# Mutating a nanobody against a CarD-like/TRCF domain protein

The target is a CarD-like/TRCF RNAP-interacting domain-containing protein from Chloroflexota, and the sequence used here may cover just one domain of it.

Target sequence: MTESQSYSVGDWIVHSQYGIGQLKGVDVKGISGEEINYYRVQTADSTFWVPFDQMDGDKLRPVSTTEEIQLAIDALQKPPQEMSSNFKIRQIRIKEALVGNTPQASAGIIRDLRALQRKKGILNQSERDALRIIKQRLVDEWAIVSDVNTNEVMLKVESLLESH

Starting nanobody (VHH): QVQLQESGGGLVQAGDSLRLSCAASGRTFSKYDMGWFRQAPGKEREFVAGISSTGYIPHYADFVKGRFTISRDNVKNTVYLQMNSLKPEDTAVYYCAALEEGLPIVLRSAYAYWGQGTQVTVSS

Structure prediction before any mutation:
């Protein structure tokens, strides 16, 4: 049945542009006289609405499995890959990570940006903003999957990054 | 490549409404996700509301609390912010901005094009 593959209120989802949020309800919106169903999604500090027919698009996914979180943990522990010395190439990689937004890919860019920060002393504003958002999204998703406090997960992430 | 011009700001009393408009010129307005930001004196520019290029995925900061509505008209190349139940705390310069495709809508450094801003002042 199509309903066995649909989302329910209470489910957690990740949107590549709007972040991780919980389905809080269904709202009906009429446009041109046609009523369309939307999920209302609550993030940590904002709310967005997604039409039902966009829930299976490429910008939105359910929250990761425990196995997918473990892949991210493993990626955090791997030795950092050196970021390019060319800032335009670094910007492209960072933009790809912002758009991609899987736990494993996020872990890799967090690790490598942190290593760049240690080498240079400070990241530029764009790099700092990206690191903050990507790290917070990984922490929030990991906390939800593992049913653990977000502050506790943040400490674990920092500990794993410091082992380098 | 895209030029943005806000209008509709002004001085109003607490509880009043204002409708901000953002007219876009240049190519492919319909491809951009659009956002409204605001900046009060001495504070950093903060996200208020955003809307996808299709006009159907609105996003609001929680401080809005249902008082503001974002919309867009891709025929007129215009984004609107209807602001109801205004409070003195809403006093700020309001900026319209266009987001690079695929980037997070709340990330201000992801916005490639910005308007000049329109002042909204809400007296008590």
């Amino acid at each position: 049945m199509t309903e066995s593959q649909s989302y329910s209120v209470g489910d957690w989802i990740v949107h590549s542009q709007y972040g991780i949020g919980q389905l809080k309800g269904v709202d009906v919106k009429g446009i041109s006289g046609e009523e369309i169903n939307y999920y209302r999604v609550q993030t940590a500090d904002s709310t967005f609405w997604v039409p039902f027919d966009q829930m299976d698009g490429d910008k939105l996914r359910p929250v990761s499995t425990t196995e997918e979180i473990q892949l991210a943990i493993d990626a955090l522990q791997k030795p950092p890959q050196e970021m390019s010395s060319n800032f335009k190439i670094r910007q492209i990689r960072i933009k790809e990570a912002l758009v991609g937004n899987t736990p494993q890919a996020s872990a890799g860019i967090i690790r490598d940006l942190r290593a760049l920060q240690r080498k240079k002393g400070i990241l530029n504003q764009s790099e700092r903003d990206a690191l903050r958002i990507i790290k917070q999204r990984l922490v929030d998703e990991w906390a939800i999957v593992s049913d653990v406090n977000t502050n506790e997960v943040m400490l674990k992430v920092e500990s794993l990054l410091e082992s380098h | 490549q895209v030029q943005l011009q806000e209008s509709g700001g002004g001085l109003v009393q607490a509880g009043d409404s204002l409708r901000l408009s953002c007219a876009a010129s240049g190519r492919t307005f319909s491809k951009y996700d659009m956002g409204w930001f605001r900046q009060a004196p001495g504070k950093e520019r903060e996200f208020v509301a955003g809307i996808s290029s299709t006009g159907y995925i609105p996003h609001y900061a929680d401080f809005v609390k249902g008082r503001f509505t974002i919309s867009r008209d891709n025929v007129k190349n215009t984004v609107y912010l209807q602001m109801n139940s205004l409070k003195p705390e809403d006093t700020a310069v309001y900026y319209c901005a266009a987001l690079e495709e695929g980037l997070p809508i709340v990330l201000r450094s992801a916005y490639a094009y910005w308007g000049q801003g329109t002042q909204v002042t809400v007296s008590s």

Residues are numbered sequentially along each chain, without an antibody numbering scheme. All structures and outcomes here are computed, and none has been confirmed by experiment.

The site has two parts. Target strands present Tyr18 and the stretch from Ser46 to Pro51 to the binder's CDR2 and its framework residues Tyr60 and Asp62. Target helices present Lys95, Leu98, Asp129, Ile133 and Arg137 to CDR3. In addition, Gln17, in a target loop, hydrogen-bonds with both CDR1 and CDR3.

Each variant adds one mutation to the baseline, the best design so far, and is compared with it.

## Variant 1: p.Leu99Val

The predicted effect of p.Leu99Val on binding is essentially nil. Binder Leu99, in CDR3, only grazes target Gln17, and the shorter valine has no stable contact. Elsewhere, binder Asp62 gains a hydrogen bond to target Thr47, while binder Tyr56 and Pro104 lose their packing against target Tyr38 and Arg137, respectively. A side chain this marginal probably has little to lose by shrinking. The baseline keeps Leu99.

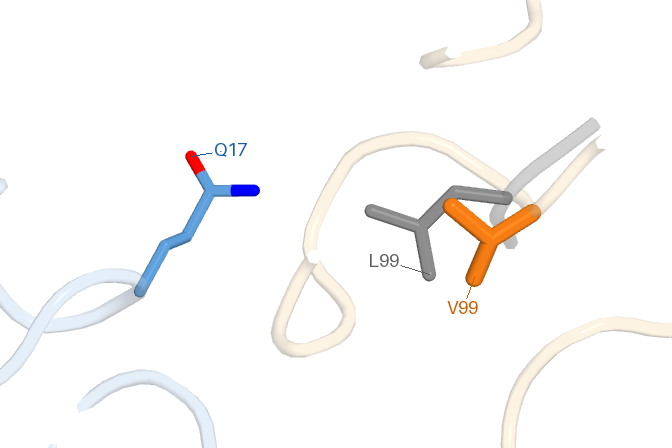
The p.Leu99Val site beside target Gln17, with the old side chain in gray, the new one in orange and the target in blue. In every panel, a dashed line is a polar contact in that particular model; only those that persist from model to model count as bonds in the text.

## Variant 2: p.Ile57Arg

Under p.Ile57Arg, predicted binding is worse. Binder Ile57, in CDR2, rests against the rings of target Tyr18 and Pro51. The arginine variant cannot be placed reliably on the target, so its contacts are unknown. A plausible reading is that this largely nonpolar patch offers a charged group too little in return for the water it must shed. The mutation is dropped.

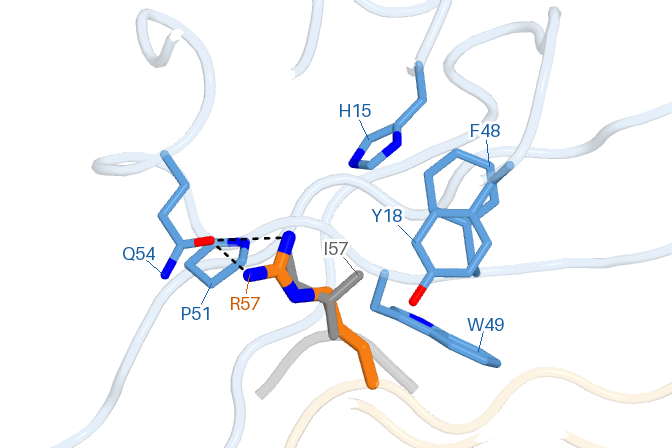
The p.Ile57Arg site with target Tyr18, Phe48, Trp49 and Pro51.

## Variant 3: p.Ser109Ile

Per the model, binding after p.Ser109Ile stays about level. Binder Ser109, in CDR3, scarcely reaches target Asp129. Isoleucine instead lies against target Gln91 and Lys95, and its backbone hydrogen-bonds to that lysine. However, hydrogen bonds disappear between binder Asp62 and the backbone of target Ser46, and between the backbone of binder Leu103 and target Gln17. The gains and losses may cancel, and Ser109 stays.

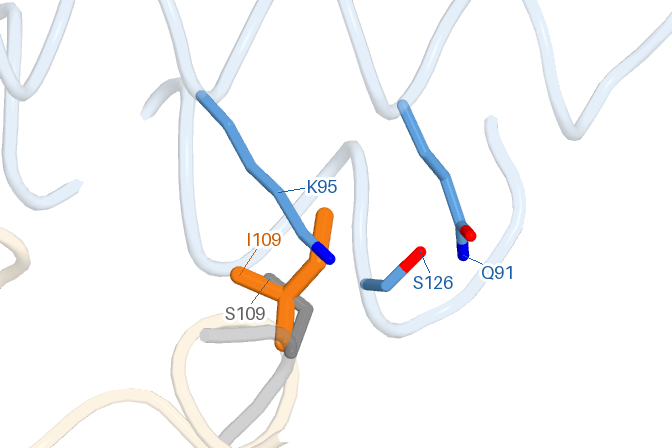
The p.Ser109Ile site, with the old binder laid onto the new pose, beside target Gln91, Lys95 and Ser126.

## Variant 4: p.Ser109Arg

Variant p.Ser109Arg gives a large loss of predicted affinity. With the serine close to target Asp129, a salt bridge might seem within reach, yet no trustworthy arrangement of the complex emerges. Since isoleucine is tolerated here, arginine's charge or length is a likelier cause than the removal of the hydroxyl. The baseline is unchanged.

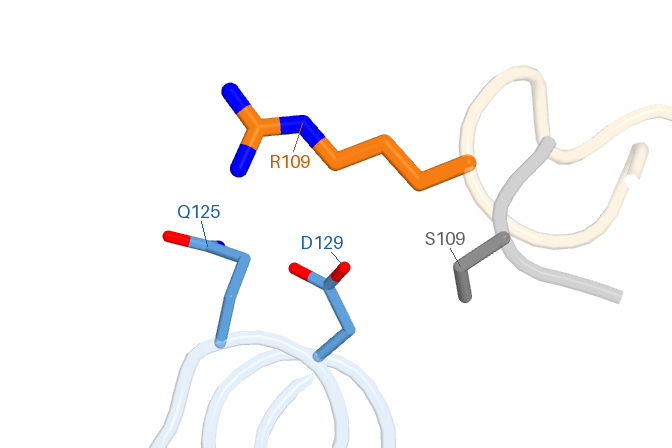
The p.Ser109Arg site with target Gln125 and Asp129.

## Variant 5: p.Pro104Asp

What p.Pro104Asp does to predicted binding is reduce it. Binder Pro104, in CDR3, sits against target Leu98 and Arg137. Aspartate could in principle pair with that arginine, but the modelled complex is too uncertain to show contacts. Proline both restricts the backbone and supplies a compact nonpolar surface, and the loop may need either property. Pro104 is retained.

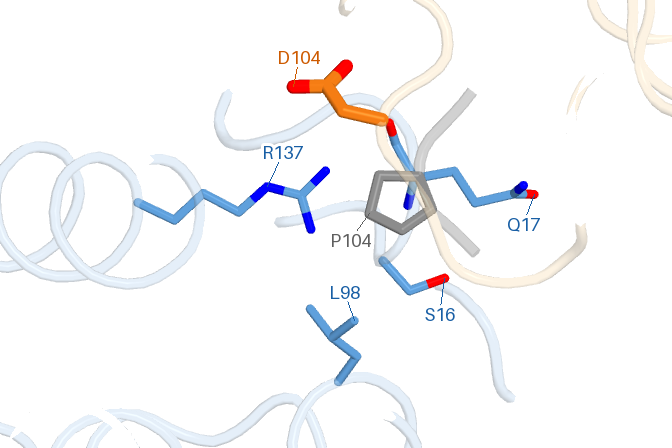
The p.Pro104Asp site with target Ser16, Gln17, Leu98 and Arg137.

## Variant 6: p.Ser52Leu

With p.Ser52Leu, binding is expected to be weaker. Binder Ser52, in CDR2, makes only glancing contact with target Tyr18, and the leucine variant has no dependable binding geometry. Leucine may be too bulky for the space beside the tyrosine, since a light contact need not mean there is a cavity to fill. The serine remains.

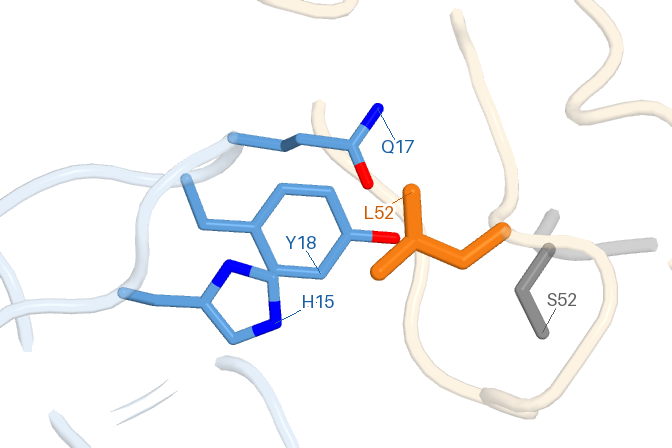
The p.Ser52Leu site with target His15, Gln17 and Tyr18.

## Variant 7: p.Val106Met

In the model, p.Val106Met moves binding upward. Binder Val106, in CDR3, has no lasting contact with the target, whereas methionine reaches target Ser46. Binder Asp62 also gains a hydrogen bond to target Thr47, and binder Tyr56 loses its packing against target Tyr38. Those same shifts accompany the neutral p.Leu99Val, so methionine's longer reach is the more likely source of the benefit. Met106 enters the baseline.

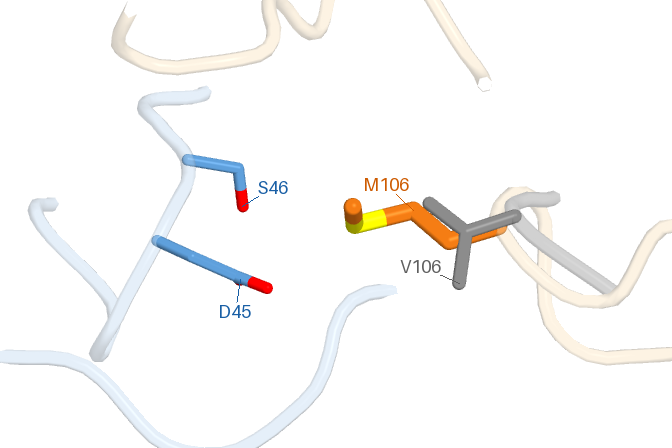
The p.Val106Met site with target Asp45 and Ser46.

## Variant 8: p.Ile57Leu

Variant p.Ile57Leu brings a steep fall in predicted affinity. Isoleucine touches both target Tyr18 and Pro51, while leucine keeps only Pro51. The two side chains are isomers that differ in where they branch, which points to shape, and the lost tyrosine contact, as the probable cause. Even a conservative substitution can be costly. Leucine is not carried forward.

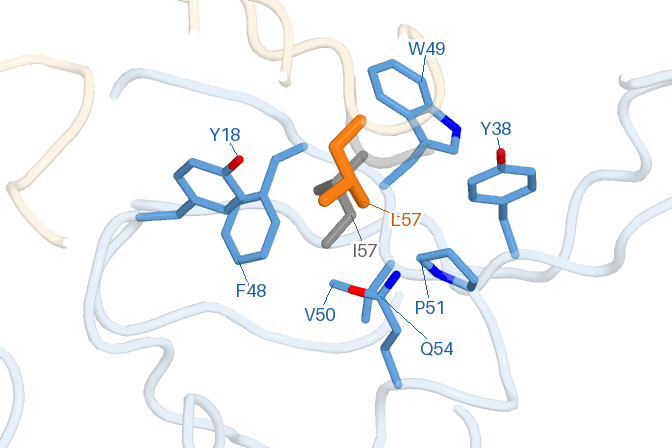
The p.Ile57Leu site with target Tyr18, Trp49, Val50 and Pro51.

## Variant 9: p.Ile57Met

The predicted effect of p.Ile57Met is to improve binding greatly. Methionine preserves isoleucine's contacts with target Tyr18 and Pro51 and adds target Val50. Its flexible, unbranched chain can plausibly follow a surface that leucine fits poorly, without bringing in arginine's charge. Two unfavorable substitutions, then, do not exhaust a position. Met57 joins Met106 in the baseline.

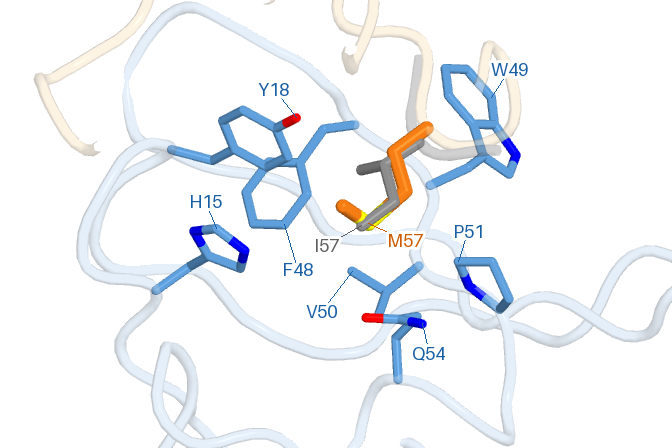
The p.Ile57Met site with target Tyr18, Phe48, Val50 and Pro51.

## Variant 10: p.Leu107Arg

Under p.Leu107Arg, computed binding is poorer. In the current baseline, Leu107 of the binder's CDR3 leans on Asp129 and Ile133 of a target helix. Arginine keeps the Ile133 contact but loses Asp129, forming no salt bridge despite the opposite charges. Leucine's compact nonpolar shape seems to suit this surface better, and it stays.

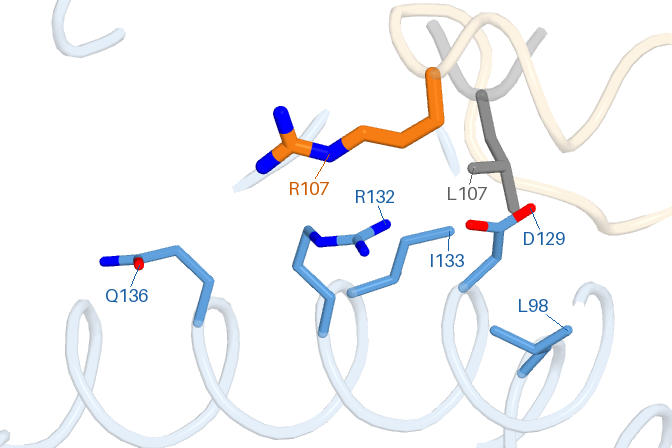
The p.Leu107Arg site with target Asp129, Arg132 and Ile133.

## Variant 11: p.Ile105Phe

Per the model, binding rises after p.Ile105Phe. Binder Ile105, in CDR3, forms a main-chain hydrogen bond with the backbone of target Gln17 and packs against target Tyr18. Phenylalanine keeps both interactions and also lies against Gln17. Elsewhere, the backbone of binder Met57 gains a hydrogen bond to target Tyr18, while binder Met106 loses touch with target Ser46. The broad ring probably covers this part of the target more fully, and may help CDR2 settle against the same tyrosine. Phe105 is carried forward.

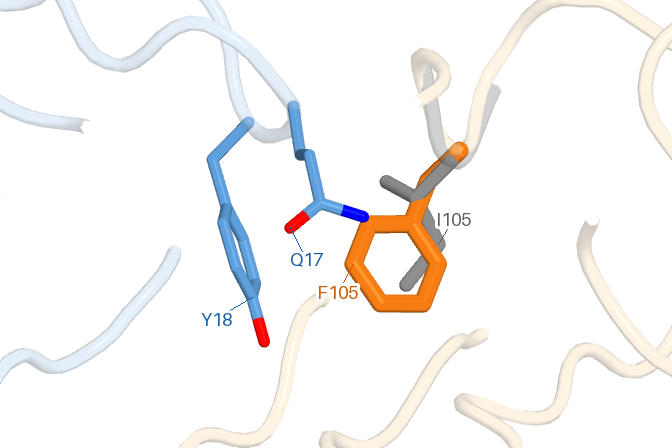
The p.Ile105Phe site with target Gln17 and Tyr18.

## Variant 12: p.Pro58Met

Variant p.Pro58Met leaves predicted affinity near parity. Binder Pro58, in CDR2, rests on target Trp49, and their backbones share a hydrogen bond. Methionine keeps that bond but trades the tryptophan packing for target Lys29 and Tyr38. The backbone of binder Met57 also loses its bond to target Tyr18. This looks like an even exchange, and the baseline keeps proline.

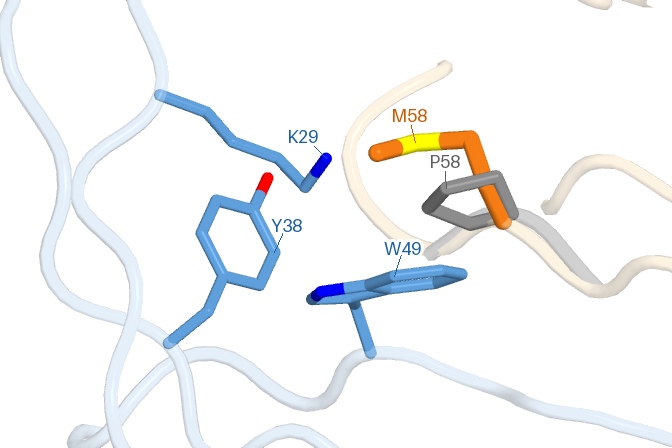
The p.Pro58Met site with target Lys29, Tyr38 and Trp49.

## Variant 13: p.His59Ile

What p.His59Ile does to modelled binding is strengthen it. Binder His59, in CDR2, nestles against target Tyr18, Ser46 and Phe48 and hydrogen-bonds to the serine. Isoleucine keeps the same packing partners without the bond. Beside two aromatic rings, a nonpolar side chain may be worth more than a hydrogen bond that only partly repays the cost of taking histidine out of water. Ile59 becomes part of the baseline.

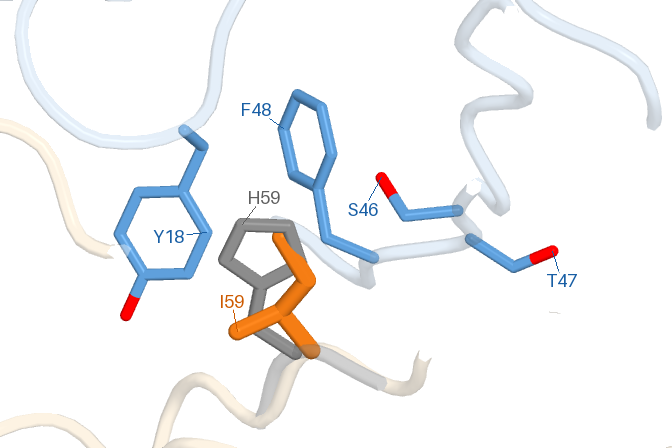
The p.His59Ile site with target Tyr18, Ser46, Thr47 and Phe48.

## Variant 14: p.Gly102Val

Under p.Gly102Val, predicted binding is practically unaffected. Binder Gly102, in CDR3, only brushes target Gln17 and Val99, while the new valine packs against the latter. There appears to be room for a side chain, but the contacts do not reveal why filling it brings no benefit. Gly102 stays.

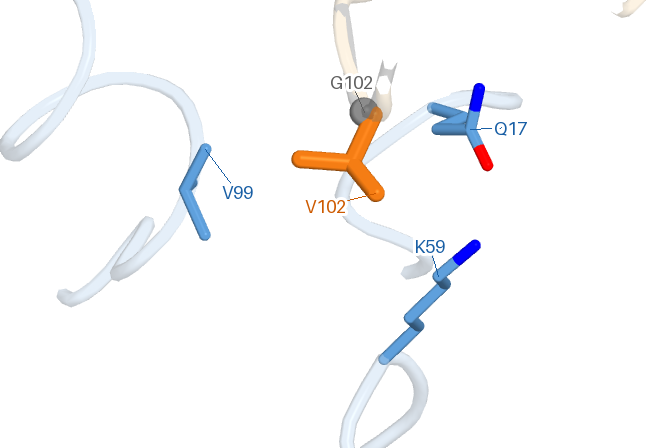
The p.Gly102Val site with target Gln17, Lys59 and Val99.

## Variant 15: p.Pro104Val

According to the model, binding drops sharply after p.Pro104Val. In this baseline, binder Pro104 contacts target Leu98. Valine keeps that contact and adds target Arg137, and binder Leu107 gains packing against target Ile133, so the contacts do not explain the loss. Because aspartate also fares poorly here, proline's ring may be holding CDR3 in a favorable shape. The mutation is discarded.

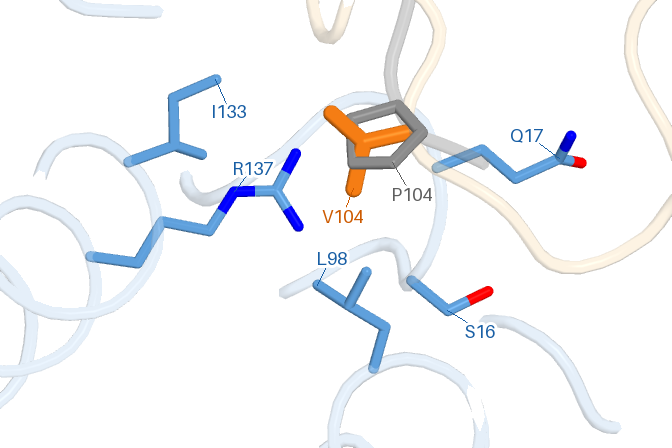
The p.Pro104Val site with target Leu98, Ile133 and Arg137.

## Variant 16: p.Pro58Met beside Ile59

With isoleucine now at binder position 59, p.Pro58Met does essentially nothing to predicted binding. This time methionine retains both proline's packing and its backbone bond with target Trp49, and adds target Lys29. The hydrogen bond from the backbone of binder Met57 to target Tyr18 is again lost, perhaps offsetting the extra contact. Pro58 remains.

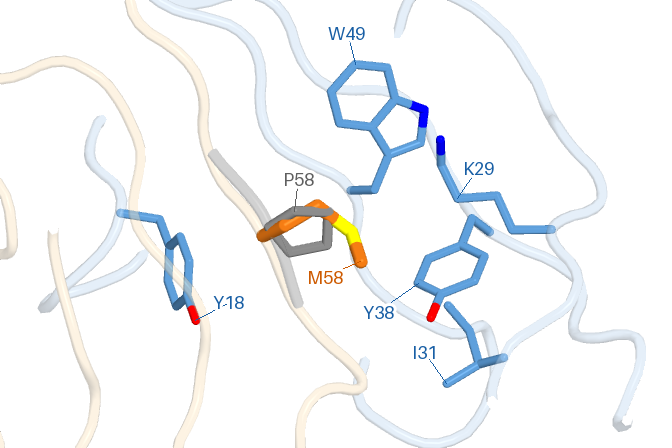
The p.Pro58Met site with target Tyr18, Lys29, Ile31, Tyr38 and Trp49.

## Variant 17: p.Asp33Pro

With p.Asp33Pro, computed binding is about the same. Binder Asp33, in CDR1, hydrogen-bonds to target Gln17, which proline hardly reaches. Meanwhile, a salt bridge appears between binder Glu101 and target Lys59. Either it compensates, or the original bond contributes little, and this variant cannot tell the two apart. The baseline keeps Asp33.

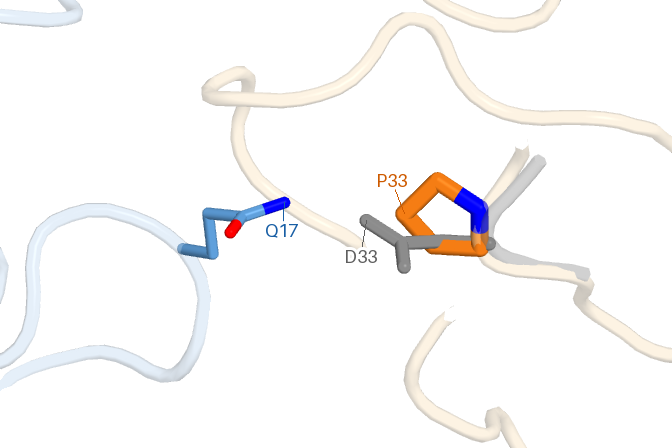
The p.Asp33Pro site with target Gln17.

## Variant 18: p.Tyr56Leu

Per the model, p.Tyr56Leu moves binding neither clearly up nor down. Binder Tyr56, in CDR2, lies against target Ile31 and Ile36, and its backbone hydrogen-bonds to target Tyr38. Leucine gives up only the Ile36 contact, suggesting that the aromatic ring and its hydroxyl add little over a smaller nonpolar group. Tyr56 is kept.

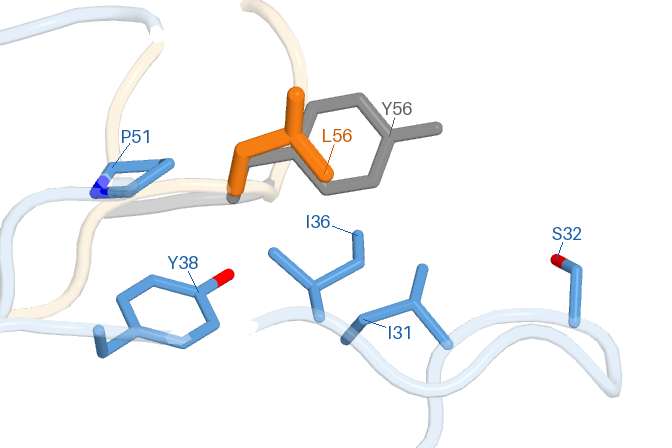
The p.Tyr56Leu site with target Ile31, Ile36 and Tyr38.

## The resulting design

The best design overall is variant 13, which combines p.Ile57Met, p.His59Ile, p.Ile105Phe and p.Val106Met. Its interface is modelled with confidence, and its predicted binding is far better than that of the starting nanobody.

Final sequence: QVQLQESGGGLVQAGDSLRLSCAASGRTFSKYDMGWFRQAPGKEREFVAGISSTGYMPIYADFVKGRFTISRDNVKNTVYLQMNSLKPEDTAVYYCAALEEGLPFMLRSAYAYWGQGTQVTVSS

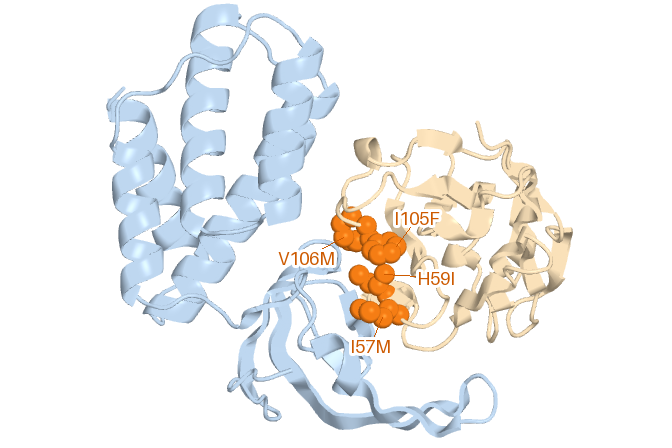
The whole final complex, with the target in pale blue, the binder in pale orange and the side chains that differ from the start as orange spheres.

## What this target wants from a binder

The predictions favor well-fitted nonpolar side chains around target Tyr18. Binder position 57 does best with flexible methionine, which also reaches target Val50 and Pro51. Position 59 prefers isoleucine to histidine beside target Phe48, and position 105 prefers an aromatic ring against target Gln17 and Tyr18. Methionine helps at binder position 106 when introduced, although its contact with target Ser46 does not persist.

Hydrogen bonds frame this packing in the model. The backbones of binder Pro58, Tyr60, Asp62 and Phe105 pair with those of target Trp49, Thr47, Asp45 and Gln17, respectively, and the Asp62 side chain bonds to target Gln42 and Thr47. Binder Leu103, Pro104 and Leu107 cover the helical side, where the predictions favor keeping proline at 104 and leucine at 107. Binder Tyr60, Asp62 and Leu103 are never mutated, so their importance is inferred from contacts alone.

Binder positions 33, 56, 58, 99 and 102 tolerate the substitutions tried without a predicted gain, as does 109 with isoleucine. The predictions argue against arginine at 57, 107 or 109, even where a target aspartate is near, against leucine at 52 or 57, and against aspartate or valine in place of Pro104.